# Editing a minibinder against a DUF6318 domain-containing protein

The target is a DUF6318 domain-containing protein from Micrococcales.

Target sequence: MGAVVAVGSVVAGCTGGGDPGPSPTVEEPVVTSPSETPEPTPTETGPVKPERPAAMERDDAEGAAAAAEYFASLYGYTLTTLDSTEWEALAHDSCGFCSETLEQVNWLRESGGTHAGGELTLEIDDPVKYVRDAQTGIWPLDGVVKQSAFTVVDGTGDEIASEPAGSREVRVEVGRHDGQWVIVELAPIPEG

Starting binder: RREIIEKLLAFFRIFRKKFGGEVYYRFIIAFLRLLEEFKDDEDPFDYFELRYELRRELLRDEFQ

Here is the predicted structure of the unmutated complex.
């Protein structure tokens, strides 16, 4: 499955599983990767697992925003470590962004590929201005997500995706059930 | 188009009432994935708003 579901870029949003466009620039990789210069001081542990902020204990707009921001912070951790436990715990079944990320995790596990970078930082200003939708019980929160640069290499070491850092306005839909927040969707807001 | 959407939503309400639960949610997830195929056929703002409103209808009472 070479042309994988390498979706990593939230900022480009519009390029999700659609048509992968014309070979994303990987067309001419004349250069093999450099080196296997080792220098193994395995003292460094992997990425730090994000912790749930205390604000998530709230049951109001501030709690919803904290949950959304926390969920975004799990993205890079999930893809780089393949520890998807917390992502799955917060993902609602209808969340396309959530399931696409899990599909990428599964691909990385099966292929032996790696995802480096791509951390999301979501900022929702003034959460109290948002109103829970009485029809669904969902909080629709608008904010800006920033994504760090990222690369994806497949199981043979070939780089198949590389994107620079960027930012994008998004809407995050958050629900609460039995005292638990779940992410119902994260979607880019059109640029006007 | 609006008339078609309204009839579709009426169908989903009947579907939800008759089958409920996981069957309904699997169906709406598949429908929302299919809807993504139309994002390039519409003005981006119209698509974003339409998708949002459809999700509000399909997820009615989900977190009540």
């Amino acid at each position: 499955m070479g042309a994988v579901v390498a979706v990593g870029s939230v900022v480009a949003g519009c390029t999700g599983g659609g048509d992968p466009g014309p070979s994303p620039t990987v067309e001419e990789p004349v250069v093999t990767s450099p080196s296997e210069t080792p220098e193994p001081t395995p003292t460094e542990t992997g990425p730090v697992k994000p912790e749930r902020p205390a604000a998530m204990e709230r049951d109001d707009a501030e709690g919803a925003a904290a949950a959304a921001e926390y969920f975004a912070s799990l993205y890079g951790y999930t893809l780089t470590t393949l520890d998807s436990t917390e992502w799955e715990a917060l993902a609602h079944d209808s969340c396309g962004f959530c399931s696409e990320t899990l599909e990428q995790v599964n691909w990385l596990r099966e292929s032996g590929g790696t995802h480096a970078g791509g951390e999301l930082t979501l900022e929702i200003d003034d959460p109290v201005k948002y109103v829970r939708d009485a029809q669904t019980g969902i909080w629709p929160l608008d904010g800006v997500v920033k994504q760090s640069a990222f690369t994806v290499v497949d199981g043979t070491g070939d780089e198949i995706a590389s994107e620079p850092a960027g930012s994008r306005e998004v809407r995050v839909e958050v629900g609460r059930h039995d005292g638990q927040w779940v992410i119902v969707e994260l979607a880019p807001i059109p640029e006007g | 188009r609006r008339e078609i959407i309204e009839k579709l939503l009426a169908f989903f309400r009947i579907f939800r009432k008759k089958f409920g639960g996981e069957v309904y949610y699997r169906f709406i997830i598949a429908f929302l994935r299919l809807l993504e195929e139309f994002k390039d056929d519409e003005d981006p703002f119209d698509y974003f708003e339409l998708r949002y409103e459809l999700r509000r209808e399909l997820l009615r009472d989900e977190f009540q």

Every structure and effect on binding described here comes from computation, not experiment.

## The binder's tail and helices

The starting binder is the first template, the running best from which each mutant is made. Its E57 hydrogen-bonds to target Q135, and its F63 nestles among target H92, I138, V182, V184 and their neighbours. What follows from E to H at position 57 with F to Y at position 63?

Result: The mutant ranks far lower, with no reliable pose. Tyrosine's hydroxyl may fit that pocket poorly, but either edit could be responsible.

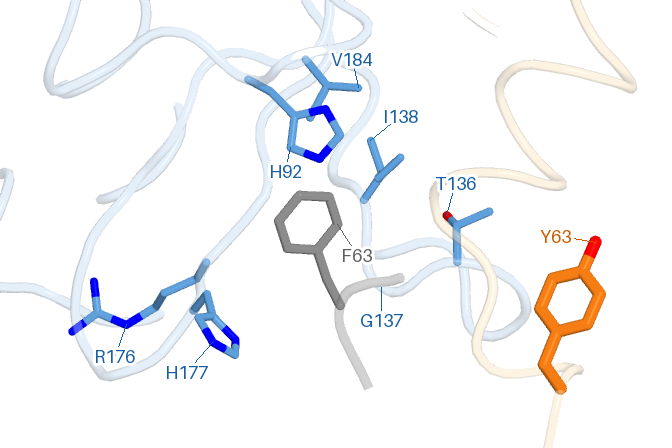
F to Y at position 63, overlaid on the template's pose near target H92, I138 and V184, with the old side chain gray, the new one orange and target residues blue. Each close-up shows one of several predicted models, with close polar atoms joined by dashes; some don't hold up in repeat predictions, and the text doesn't count them.

Binder I29, in helix 2, rests against target D93 and S94. How does I to L at position 29 fare alongside E to R at position 57, the partner of target Q135?

Result: It underperforms badly in silico and cannot be placed with confidence. The altered shape and the reversed charge are both suspects.

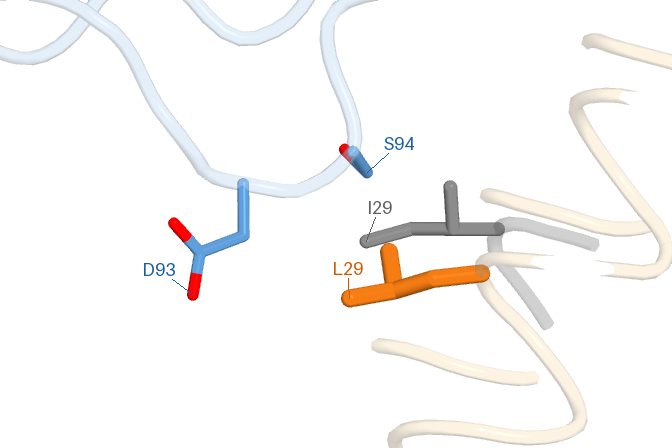
I to L at position 29, beside target D93 and S94.

Binder R51, in helix 3, forms a salt bridge with target E185. What if R to N at position 51 accompanies F to Y at position 63, in the pocket?

Result: Predicted binding is much weaker, and the pose is uncertain. Asparagine cannot keep the salt bridge, though the tyrosine could equally be the cause.

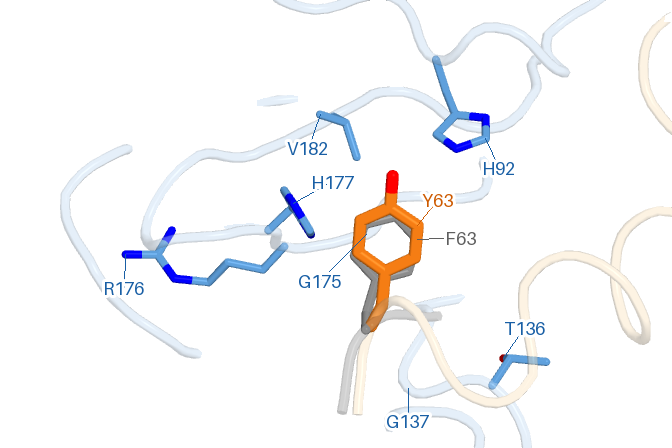
F to Y at position 63, near target H92, R176 and V182.

## The target's charged surface

Binder E36, in helix 2, has no lasting contact with the target. What does E to R at position 36 do?

Result: This mutant ranks higher and becomes the template. R36 forms salt bridges with target E100 and E185, lies against G96 and F97, and hydrogen-bonds to the backbone of L186. A long, positive side chain probably suits this acidic patch better than another acid. Binder R51 loses its bridge to target E185, suggesting that pairing is dispensable.

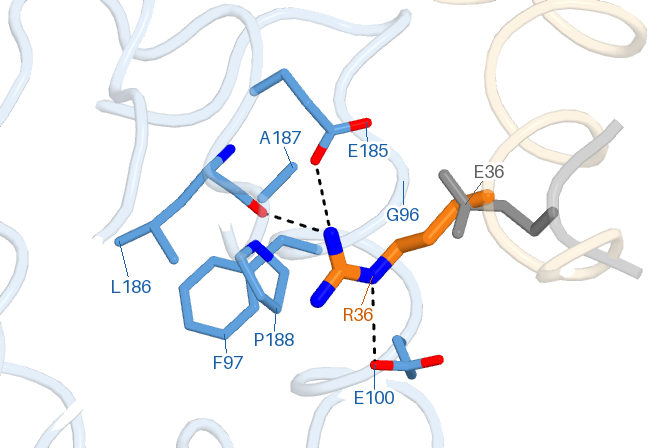
E to R at position 36, with the old binder overlaid on the new pose, near target F97, E100 and E185.

Binder Y52, in helix 3, lies against target P140, R171 and E173. How does Y to R at position 52 compare?

Result: Predicted binding is weaker. R52 sits close to target R171, so repulsion between like charges probably adds to the loss of the ring's packing.

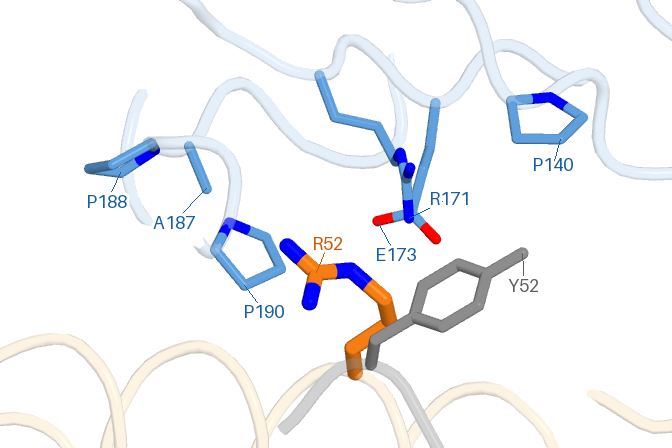
Y to R at position 52, near target P140, R171 and E173.

Binder R55 touches target E173 and E185, forming a salt bridge with E173. What comes of R to K at position 55?

Result: The mutant underperforms in silico. K55 pairs with target E185 and hydrogen-bonds to the backbones of S94 and V184, but leaves E173. Arginine's broader charged group may be better at spanning the two acids.

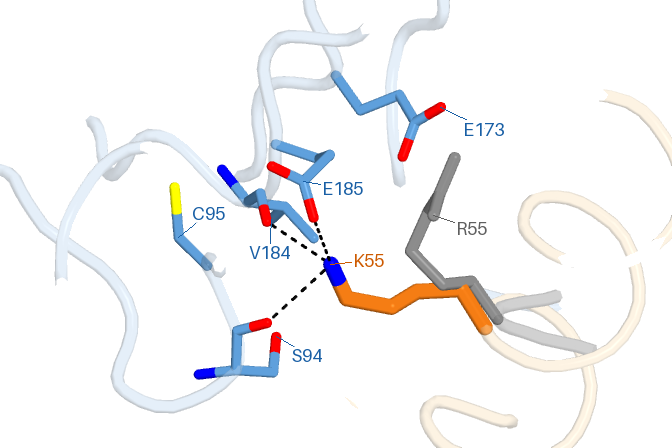
R to K at position 55, near target S94, E173 and E185.

## Helix 3, the tail and the edge of helix 2

In the binder's tail, R60 hydrogen-bonds to target Q135 and F63 fills the pocket by target I138. What about R to V at position 60 with F to M at position 63?

Result: The pair ranks much lower, and no dependable pose emerges. Valine's side chain cannot hydrogen-bond and methionine lacks a flat ring; either loss could matter.

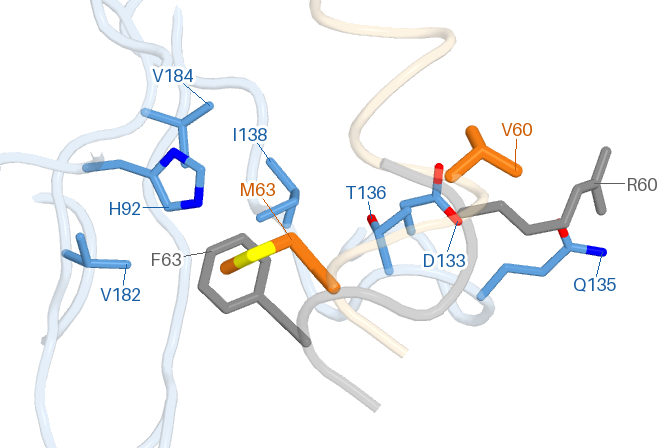
R to V at position 60 and F to M at position 63, near target H92, Q135 and I138.

Binder L32 touches target S94, while binder F63 contacts target I138, V182 and V184. How do L to S at position 32 and F to E at position 63 fare together?

Result: Predicted binding is far weaker, with the placement unresolved. Burying a charge among nonpolar side chains is probably costly, although serine might also loosen helix 2.

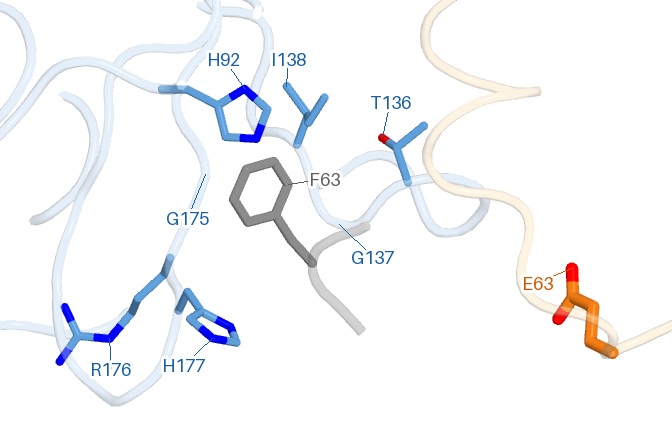
F to E at position 63, overlaid on the template's pose near target H92, I138 and R176.

In this template, binder E57 only grazes target Q135. What is the effect of E to F at position 57?

Result: The mutant underperforms by a wide margin in silico. F57 also just grazes target Q135, so its own contacts do not explain the drop. Elsewhere, binder P44 and F45 lose touch with target P190.

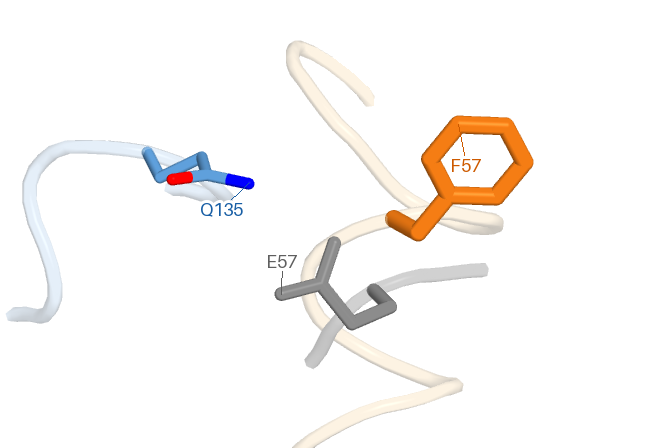
E to F at position 57, beside target Q135.

Binder F48, in helix 3, presses against target R171, I189 and P190. What happens with F to P at position 48?

Result: It ranks far below the template. P48 reaches only target P190. The smaller side chain probably leaves this surface uncovered, and proline may also distort the helix.

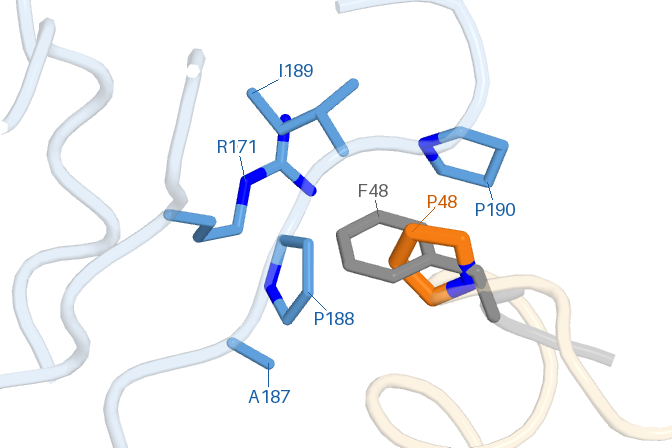
F to P at position 48, near target R171, I189 and P190.

Binder E62, in the tail, touches and hydrogen-bonds to target H92. Where does E to D at position 62 lead?

Result: Predicted binding is much weaker. D62 keeps the hydrogen bond and adds one from its backbone to target H177, but no longer packs against H92, and the binder shifts. The shorter side chain may hold H92 only at the expense of the fit elsewhere.

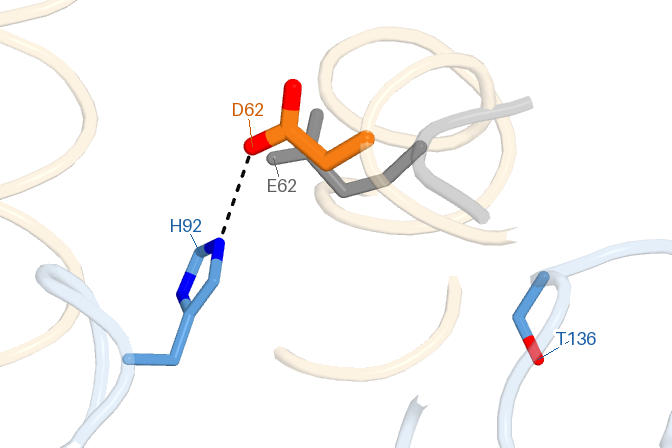
E to D at position 62, near target H92 and T136.

Binder L32 meets target S94, and binder R60 both touches and hydrogen-bonds to target Q135. How does L to V at position 32 do with R to L at position 60?

Result: The mutant ranks far lower and has no trustworthy pose. Leucine gives up a polar contact and valine is less suited to a helix, but their effects cannot be separated.

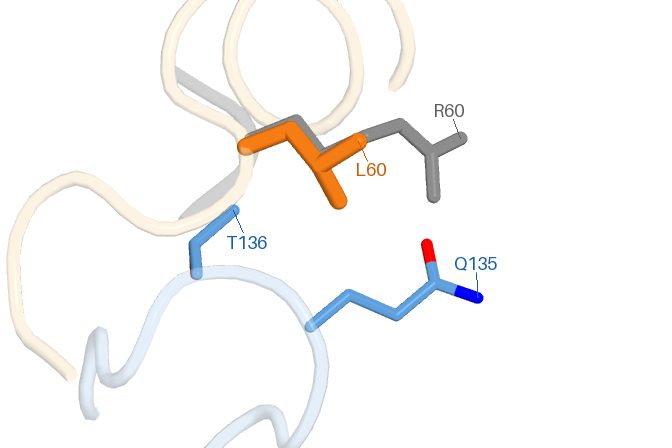
R to L at position 60, near target Q135 and T136.

Binder R55 pairs with target E173, and binder F63 occupies the pocket by target V184. What follows from R to S at position 55 with F to Y at position 63?

Result: This combination underperforms heavily in silico, leaving the pose in doubt. Serine removes a positive charge from between two target acids. Every mutant carrying Y63 fares poorly, which casts suspicion on it, though it is never tried alone.

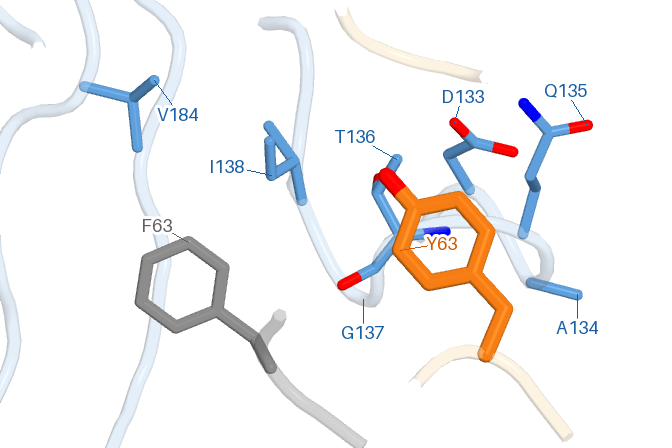
F to Y at position 63, overlaid on the template's pose near target T136, I138 and V184.

Binder F48 covers target R171, I189 and P190, while binder R56 forms a salt bridge with target D133 and a backbone hydrogen bond to Q135. What about F to T at position 48 with R to Q at position 56?

Result: Predicted binding is considerably weaker. T48 retains only target P190, as proline does, and Q56 merely brushes target D133 and nearby residues. Lost packing and the lost salt bridge may both contribute.

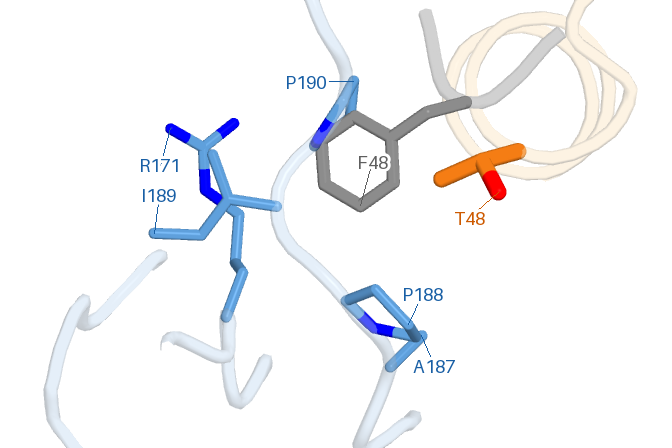
F to T at position 48, near target R171, I189 and P190.

## Helix 2 and the binder's loops

Binder I29 contacts target D93 and S94. What does I to L at position 29 do alone?

Result: The mutant ranks lower. L29 keeps target S94 but loses D93, and binder L32 and R33 also lose contact with S94. Isoleucine's branching may seat helix 2 better against this target loop.

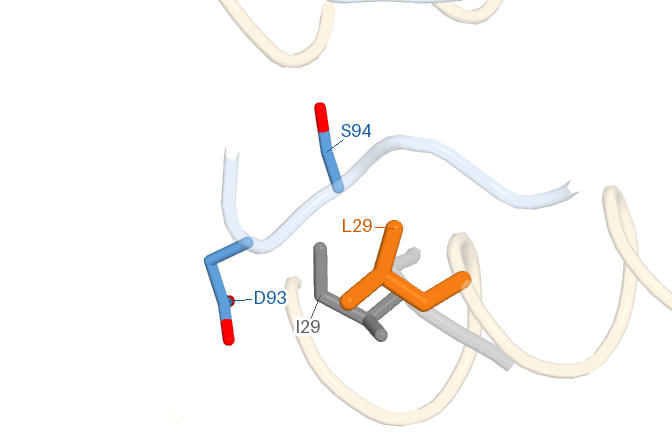
I to L at position 29, with the old binder overlaid on the new pose, beside target D93 and S94.

Binder Y25, in helix 2, scarcely reaches target H92, and the terminal Q64 hydrogen-bonds to the backbone of target A134. How does Y to R at position 25 fare with Q to V at position 64?

Result: The mutant outperforms the template in silico and replaces it. R25 forms a salt bridge with target D93, V64 rests on target T136, and binder R33 gains bridges to target E100 and E103. Better charge pairing and the new packing are both plausible reasons, so neither edit gets sole credit.

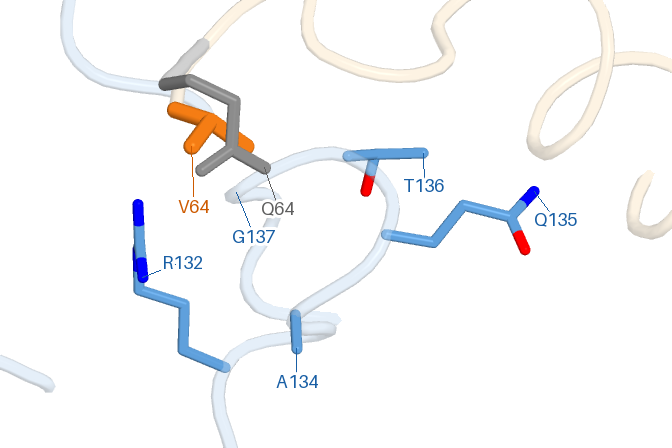
Q to V at position 64, near target A134, Q135 and T136.

Binder P44, in the loop before helix 3, now makes no persistent target contact. What comes of P to D at position 44?

Result: Predicted binding is about the same, and the template stays. D44 also stays clear of the target, which probably explains the tolerance.

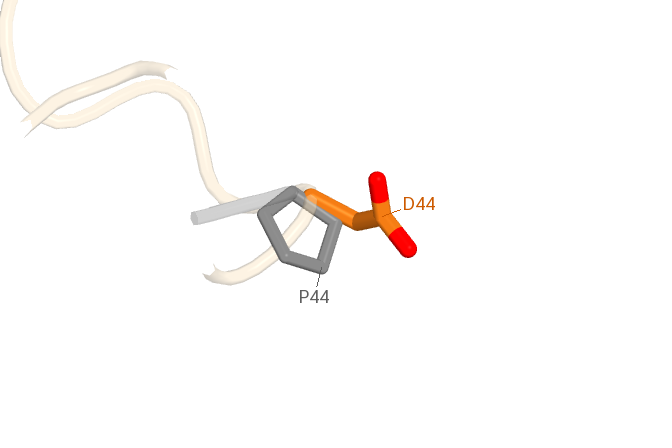
P to D at position 44, with no target residue close enough to be drawn.

## The whole interface

The best design carries Y to R at position 25, E to R at position 36 and Q to V at position 64. It ranks far above the starting binder, and its interface is predicted with confidence.

Final binder: RREIIEKLLAFFRIFRKKFGGEVYRRFIIAFLRLLREFKDDEDPFDYFELRYELRRELLRDEFV

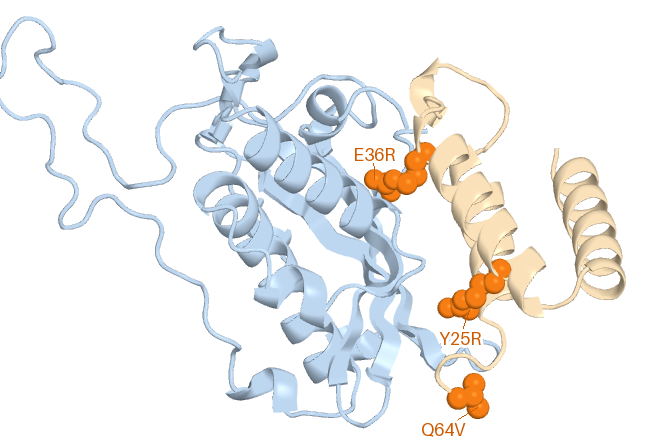
The final complex, with the target pale blue, the binder pale orange and side chains that differ from the start as orange spheres.

The predictions favor positive side chains facing the target's acids. The clearest cases are binder R36, by target E100 and E185, and binder R55, between target E173 and E185, where lysine ranks lower. Binder R25, R33 and R56 extend the pattern at target D93, E100/E103 and D133, though their separate contributions are untested.

They also favor aromatic rings at binder F48 and Y52, covering the surface around target R171. Binder F63 makes the broadest contact, in the pocket by target H92, I138 and V184, although its replacements always come with another edit. Nearby, the backbones of binder D61 and F63 hydrogen-bond to those of target Q135 and T136, and binder R60 and V64 rest on the same target loop.

The predictions argue against a positive charge at binder position 52, small side chains at 48 and phenylalanine in place of E57. Even modest swaps can be costly, with isoleucine favored over leucine at position 29 and glutamate over aspartate at position 62.